# A minibinder against a winged helix-turn-helix regulator

The starting design is an 86-residue minibinder that lays its second helix across the target, with helices 1 and 3 touching on the flanks. The target is a winged helix-turn-helix transcriptional regulator from Actinomycetes, possibly just one domain of it.

Target sequence: MTRTLAFVGSKWTPLVIFRLRSGPRRYGELLQLLPGISPKTLADRLQTLEAEGLLTRTVHPDKPPRVEYALTGRGRGLSDILDAIADWAVA

Starting design: LEELLEEKEEEIEGDMAKIHFIHLEFAVRQLQEYAKHKSKKKAKRNLKKVKRKMKKNAKKNLSEEEAERFIRILEEIVEEAEREIN

Here is the predicted structure of the unmutated complex.
Amino acid sequence: MTRTLAFVGSKWTPLVIFRLRSGPRRYGELLQLLPGISPKTLADRLQTLEAEGLLTRTVHPDKPPRVEYALTGRGRGLSDILDAIADWAVA
Amino acid sequence: LEELLEEKEEEIEGDMAKIHFIHLEFAVRQLQEYAKHKSKKKAKRNLKKVKRKMKKNAKKNLSEEEAERFIRILEEIVEEAEREIN
């Protein structure tokens, strides 16, 4: 039981990184690419990954302002590990 | 394998090392499901690929001490995962 709850929470971290492999994404795009994730969970994961230096958040001066998330070099290093399972695990 | 993952998770220290462990756990669980439903041979091949990639990334992004500890854990988990696929 304890393991199951921790694992359920942890699955979103690799999936967020995976969805950023192809380039920058907006928050709403990530929500669409990660069915079942709550807005709070996605926001929490993005904040954690930014704090650890795995992604950057960029605010573009549009009307309204556009926020995009992109992997750093360290983030791409982790996403490369997911290539070994990419055909089926995250599609 | 589940007991080993639980045991080793407690031995991991450091935020980046924990993030590495989360990716390892995710990849291993996905490959075991793949082995059950698709191909044991392909699952084992990709498990070796995961091990190789994780070693490289750990050496690059963790301290020397953290990387050595993580790599020992990585090898134990991958070995057990391969045994269970068979």

Helix 2 of the binder runs from target Glu52 and Leu54, past a largely nonpolar surface around target Pro14, Leu78, Leu82 and Ile85, to target Trp88. Helix 1 meets target Arg3, while helix 3 follows the target from Arg74 to Asp87. Below, residues belong to the binder unless assigned to the target.

All structures and binding changes here are computational predictions, not observations. Each mutant is built on the best design so far, the current lead, and compared with it.

## The central helix and its edges

Does predicted binding go down after E9I/K53R/N61T? Yes, it goes down. Ile9 gives up the salt bridge that Glu9 makes with target Arg3, and Thr61 only grazes target Arg74, to which Asn61 hydrogen-bonds. Arg53 trades packing on target Ile81 for contact with target Ala84 and a hydrogen bond to the backbone of target Asp80. The polar losses may outweigh that gain, though no swap is isolated.

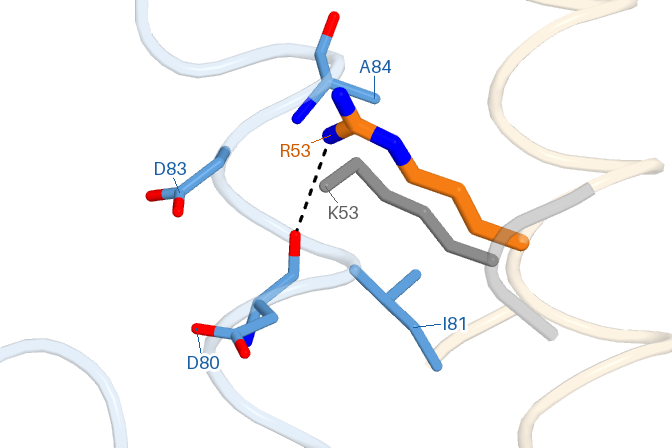
K53R near target Asp80, Ile81 and Ala84, with the old side chain gray, the new one orange and target residues blue. Each close-up shows one of several predicted models, with close polar atoms joined by dashes; some don't hold up in repeat predictions, and the text doesn't count them.

Weaker or stronger: the binder with E25R/F26L? Much weaker in the prediction, which finds no reliable way to dock it. In the current lead, Phe26 nestles among target Lys11, Pro14, Leu15, Leu82 and Ile85, and Glu25 pairs with target Arg3. Leucine probably fills less of that hollow, while arginine would set one positive charge against another.

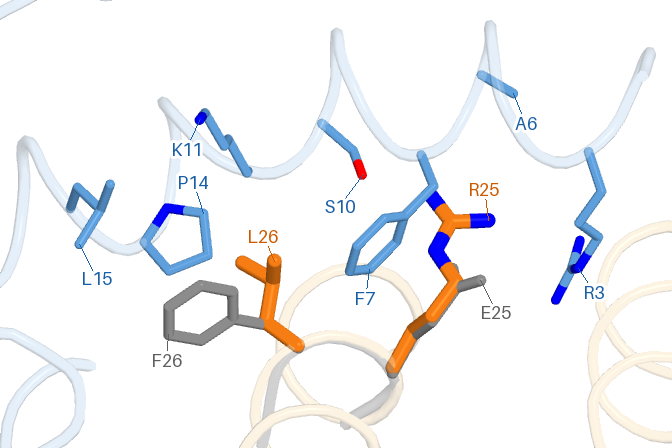
E25R/F26L laid onto the earlier design's pose, near target Arg3, Phe7, Pro14 and Leu15.

True or false: M16R/I19Y is predicted to outperform the current lead. False, it falls far short, and its placement is uncertain. Met16 and Ile19 both rest on target Leu54, with Ile19 also touching target Glu52. A charged side chain and a bulky ring may fit poorly where these aliphatic residues sit.

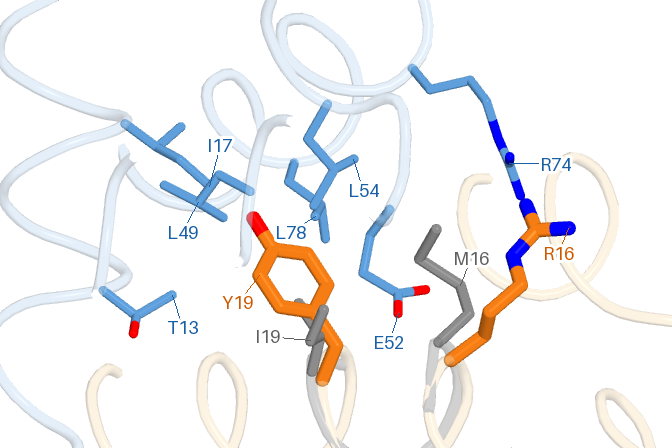
M16R/I19Y laid onto the earlier design's pose, near target Leu49, Glu52, Leu54 and Arg74.

Is E6I/K42E bad news for binding? Yes, predicted binding suffers. Glu6 lies against target Arg3 and Lys42 forms a salt bridge with target Asp87, but neither replacement keeps a steady contact. Reversing the charge near that aspartate is a plausible cost, and a new salt bridge from Lys53 to target Asp83 evidently does not make up the difference.

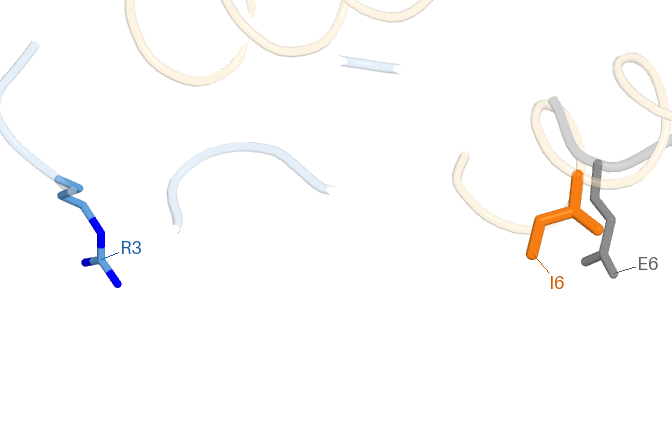
E6I beside target Arg3.

Which better describes M16V/A27L, a stronger binder than the current lead or a weaker one? A far weaker one by computation, with no dependable bound arrangement. Valine may be too short to reach target Leu54 as Met16 does. Ala27 just brushes target Ile85, and a leucine there could crowd the interface. The starting design remains the current lead.

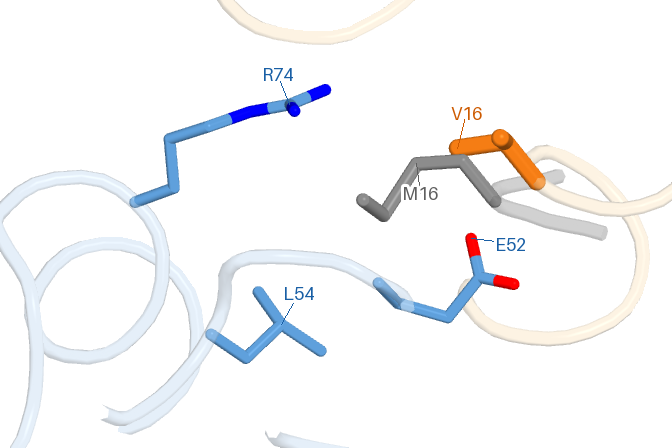
M16V laid onto the earlier design's pose, near target Glu52, Leu54 and Arg74.

## Along the face of helix 2

Would I regret ordering M16L/H20Y? No, it is predicted to improve binding. Leu16 keeps methionine's contact with target Leu54 and adds one with target Glu52. Tyr20 sits on target Leu78, as His20 does. Leucine is less flexible than methionine and tyrosine offers a broader ring than histidine, so either could make the packing snugger. Both swaps carry forward in the new current lead.

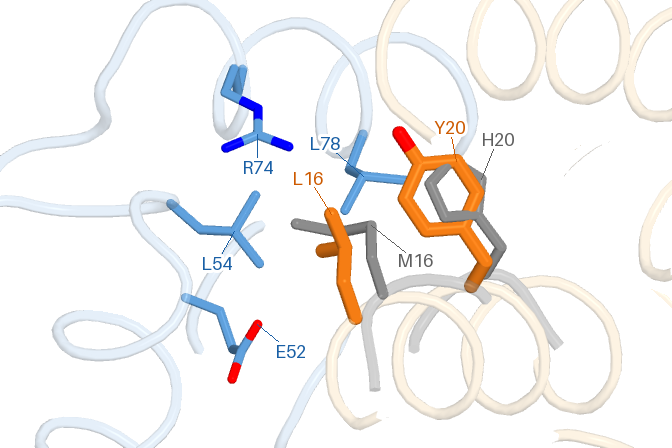
M16L/H20Y near target Glu52, Leu54, Arg74 and Leu78.

After F26E/R29Y, does modelled binding drop? Yes, sharply, and the complex can no longer be placed with confidence. Glutamate would bring a charge into the mostly greasy hollow that Phe26 occupies, the likeliest problem. Tyr29 removes a positive charge near target Arg3, but also changes the side chain resting on target Phe7.

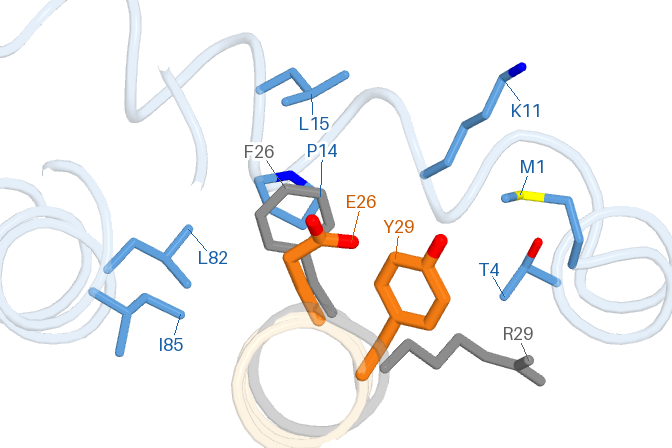
F26E/R29Y near target Lys11, Pro14, Leu15, Leu82 and Ile85.

Is the binder with F21L/A27G weaker or stronger? Weaker, the model predicts. Position 21 has no steady target contact before or after, and position 27 grazes target Ile85 either way, so the contacts do not explain the loss. Glycine's tendency to loosen a helix is one possibility.

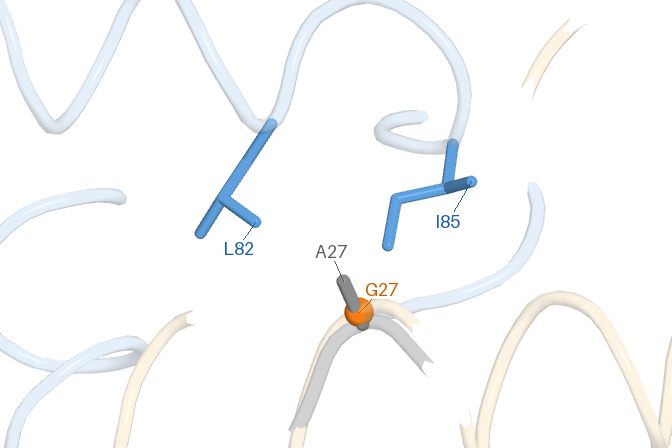
A27G near target Leu82 and Ile85.

True or false: D15E/K53E would beat the current lead. False, the two are predicted roughly to tie. Glu15 still touches target Glu52, without the close approach of negative charges seen with Asp15. Glu53 loses lysine's hydrogen bond to the backbone of target Asp80 and most of its contact with target Ile81. A gain and a loss may cancel, and neither swap is kept.

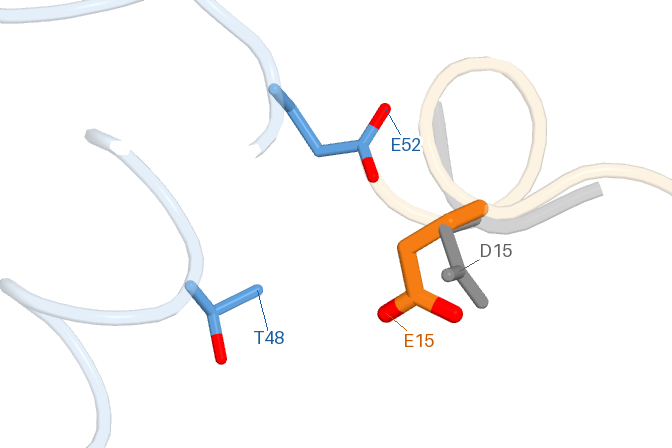
D15E near target Thr48 and Glu52.

Does H23Y/R29A/N61E spell trouble for binding? Yes, computed binding declines. Tyr23 retains histidine's contacts with target Pro14, Leu78 and Leu82 and also reaches target Ile17. Glu61 replaces a backbone hydrogen bond to target Arg74 with a salt bridge, while Ala29 lets go of target Phe7. That lost packing may matter, or tyrosine may be too large; added contacts do not guarantee a better design.

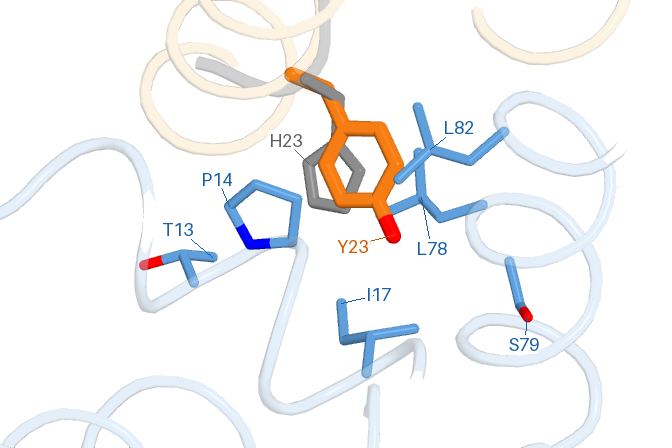
H23Y among target Pro14, Ile17, Leu78 and Leu82.

## Around target Glu52 and the neighboring surface

Is D15R/R29T/V50K better described as a stronger binder than the current lead or a weaker one? A much weaker one in the model, without a trustworthy docking. Arg15 ought to suit target Glu52 in charge, so suspicion falls on the other swaps. Threonine is a poor helix former and may not cover target Phe7 as Arg29 does. Lys50 puts a charge where valine lightly touches target Ile81 and Ala84.

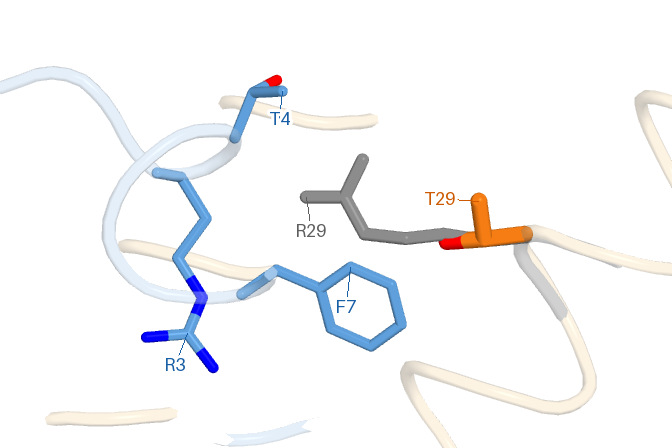
R29T laid onto the earlier design's pose, near target Arg3, Thr4 and Phe7.

Is D15N/E25D/E33W an order I would regret? Not really; predicted binding is about unchanged. Asn15 replaces the like-charge encounter with target Glu52 with a hydrogen bond. The shorter Asp25 loses both the salt bridge to target Arg3 and contact with target Phe7, while Trp33 rests on target Trp88, as Glu33 does. The effects may offset one another, and the current lead stays.

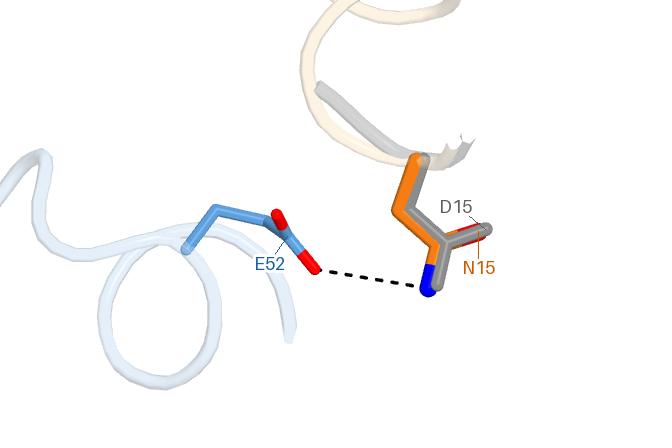
D15N beside target Glu52.

Does L16Q/Y20F/N61D lower predicted binding? Yes, greatly, leaving no convincing bound position. Gln16 puts a polar amide where leucine packs on target Leu54. Phe20 drops the hydroxyl from the ring lying on target Leu78, and Asp61 alters the residue hydrogen-bonded to target Arg74. Losing nonpolar character at position 16 is a reasonable suspect, but the three swaps cannot be separated.

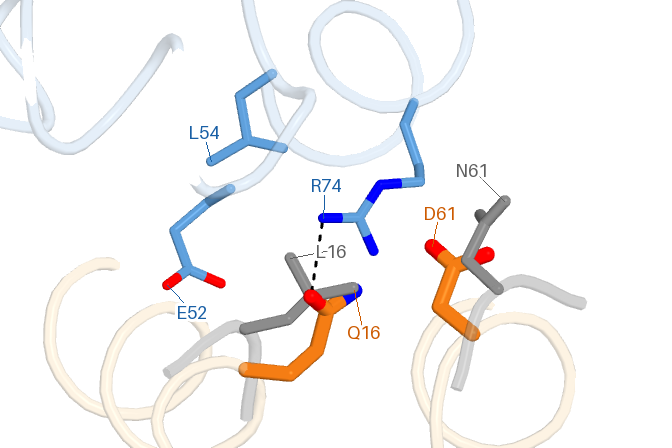
L16Q/N61D near target Glu52, Leu54 and Arg74.

Stronger or weaker with D15R/H23V? Stronger, according to the prediction. Arg15 forms a salt bridge with target Glu52, turning repulsion into attraction. Val23 keeps only target Leu82 from histidine's partners, though a small nonpolar residue may sit more comfortably on this surface. Both swaps join the current lead. The result also suggests that D15R alone was not what sank D15R/R29T/V50K.

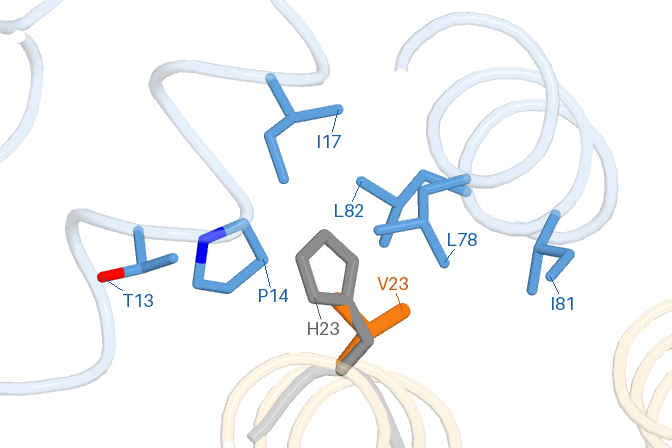
H23V near target Pro14, Leu78, Ile81 and Leu82.

## The flanking helices

True or false: N46A/K53R should bind better than the current lead. False, the prediction puts them about level. Arg53 keeps lysine's packing on target Ile81 and adds a hydrogen bond to the backbone of target Asp80. Ala46 loses asparagine's contact with target Trp88 and only skims target Ala84. These changes may balance, and the mutant is set aside.

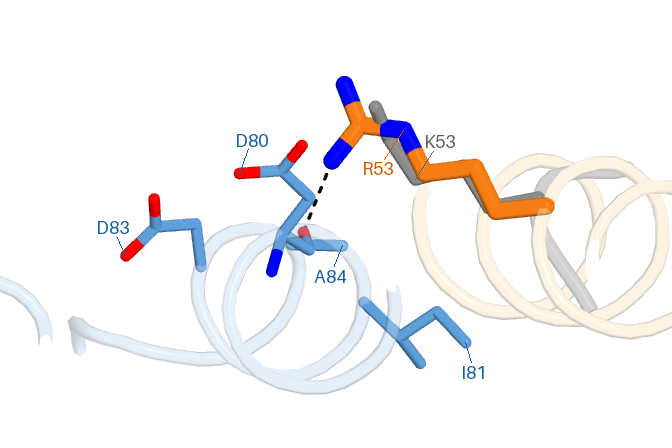
K53R near target Asp80, Ile81, Asp83 and Ala84.

Is K53R/N57S/A58V bad news for binding? No, good news: predicted binding rises. Arg53 again touches target Ile81 and bonds to the backbone of target Asp80. Where Asn57 packs on target Gly77, the smaller serine only brushes the surface, and position 58 has no steady contact either way. Elsewhere, Val23 gains target Leu78. Since K53R also appears in a losing and a level mutant, its companions may matter, perhaps by letting helix 3 settle differently. All three swaps carry forward.

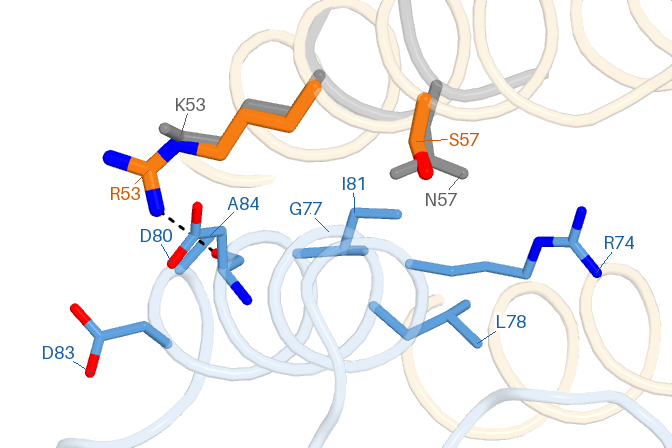
K53R/N57S near target Gly77, Leu78, Asp80 and Ile81.

Which fits E6K/E9A/K44L, a stronger binder than the current lead or a weaker one? Neither; it is predicted to bind about equally. Lys6 and Ala9 abandon the glutamates' packing and salt bridge with target Arg3, and position 44 stays clear of the target. Helix 1's hold on that arginine thus seems dispensable here, which hints that the earlier losses with E9I and E6I owe more to their accompanying swaps. These three swaps are not kept.

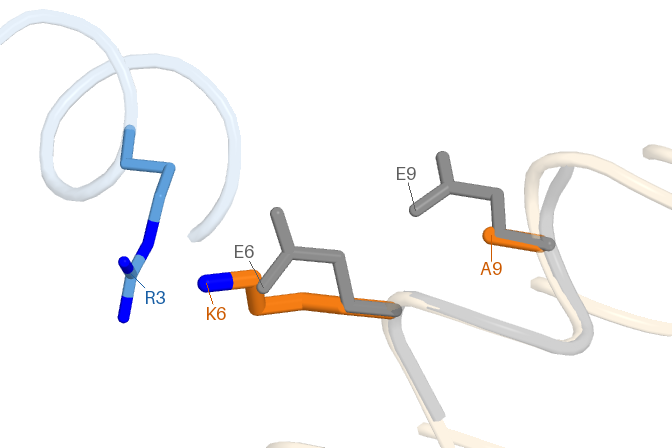
E6K/E9A beside target Arg3.

## What the target wants

The best design overall carries D15R/M16L/H20Y/H23V/K53R/N57S/A58V. It is predicted to bind far better than the start, with a confidently modelled interface.

Final design: LEELLEEKEEEIEGRLAKIYFIVLEFAVRQLQEYAKHKSKKKAKRNLKKVKRRMKKSVKKNLSEEEAERFIRILEEIVEEAEREIN

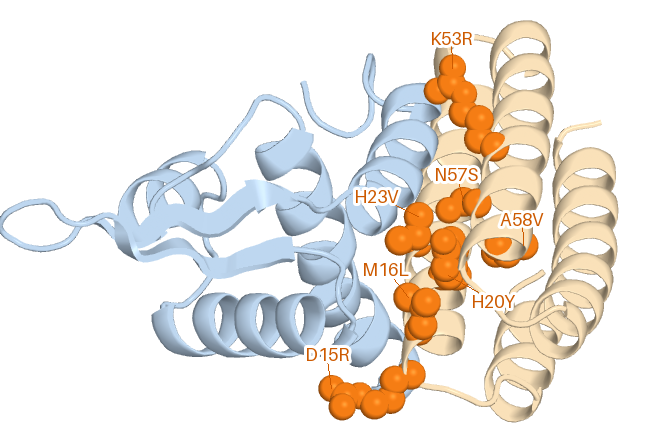
The whole final complex, with the target pale blue, the binder pale orange and side chains that differ from the start as orange spheres.

Every mutant combines swaps, so preferences at single positions are inferences. The predictions favor a nonpolar face on helix 2. Phe26 fills the hollow by target Pro14, Leu15, Leu82 and Ile85, and Leu16 and Ile19 cover target Leu54. Tyr20 and a compact Val23 lie on target Leu78, with a small Ala27 beside target Ile85.

Around that face, they favor a positive residue at 15 opposite target Glu52, and retaining Glu25 near target Arg3 and Arg29 on target Phe7. On helix 3, they favor Arg53 reaching the backbone of target Asp80, in company with Ser57 and Val58, and keeping Asn61 by target Arg74. The glutamates of helix 1 appear more negotiable.

The predictions argue against shrinking or charging position 26, putting polar or short side chains at 16, a bulky ring at 19 or 23, and leucine or glycine at 27. They also caution against charge at 50, an acid at 42, and replacing Arg29 merely because it lies near a like charge: every mutant that does so is predicted to bind more weakly.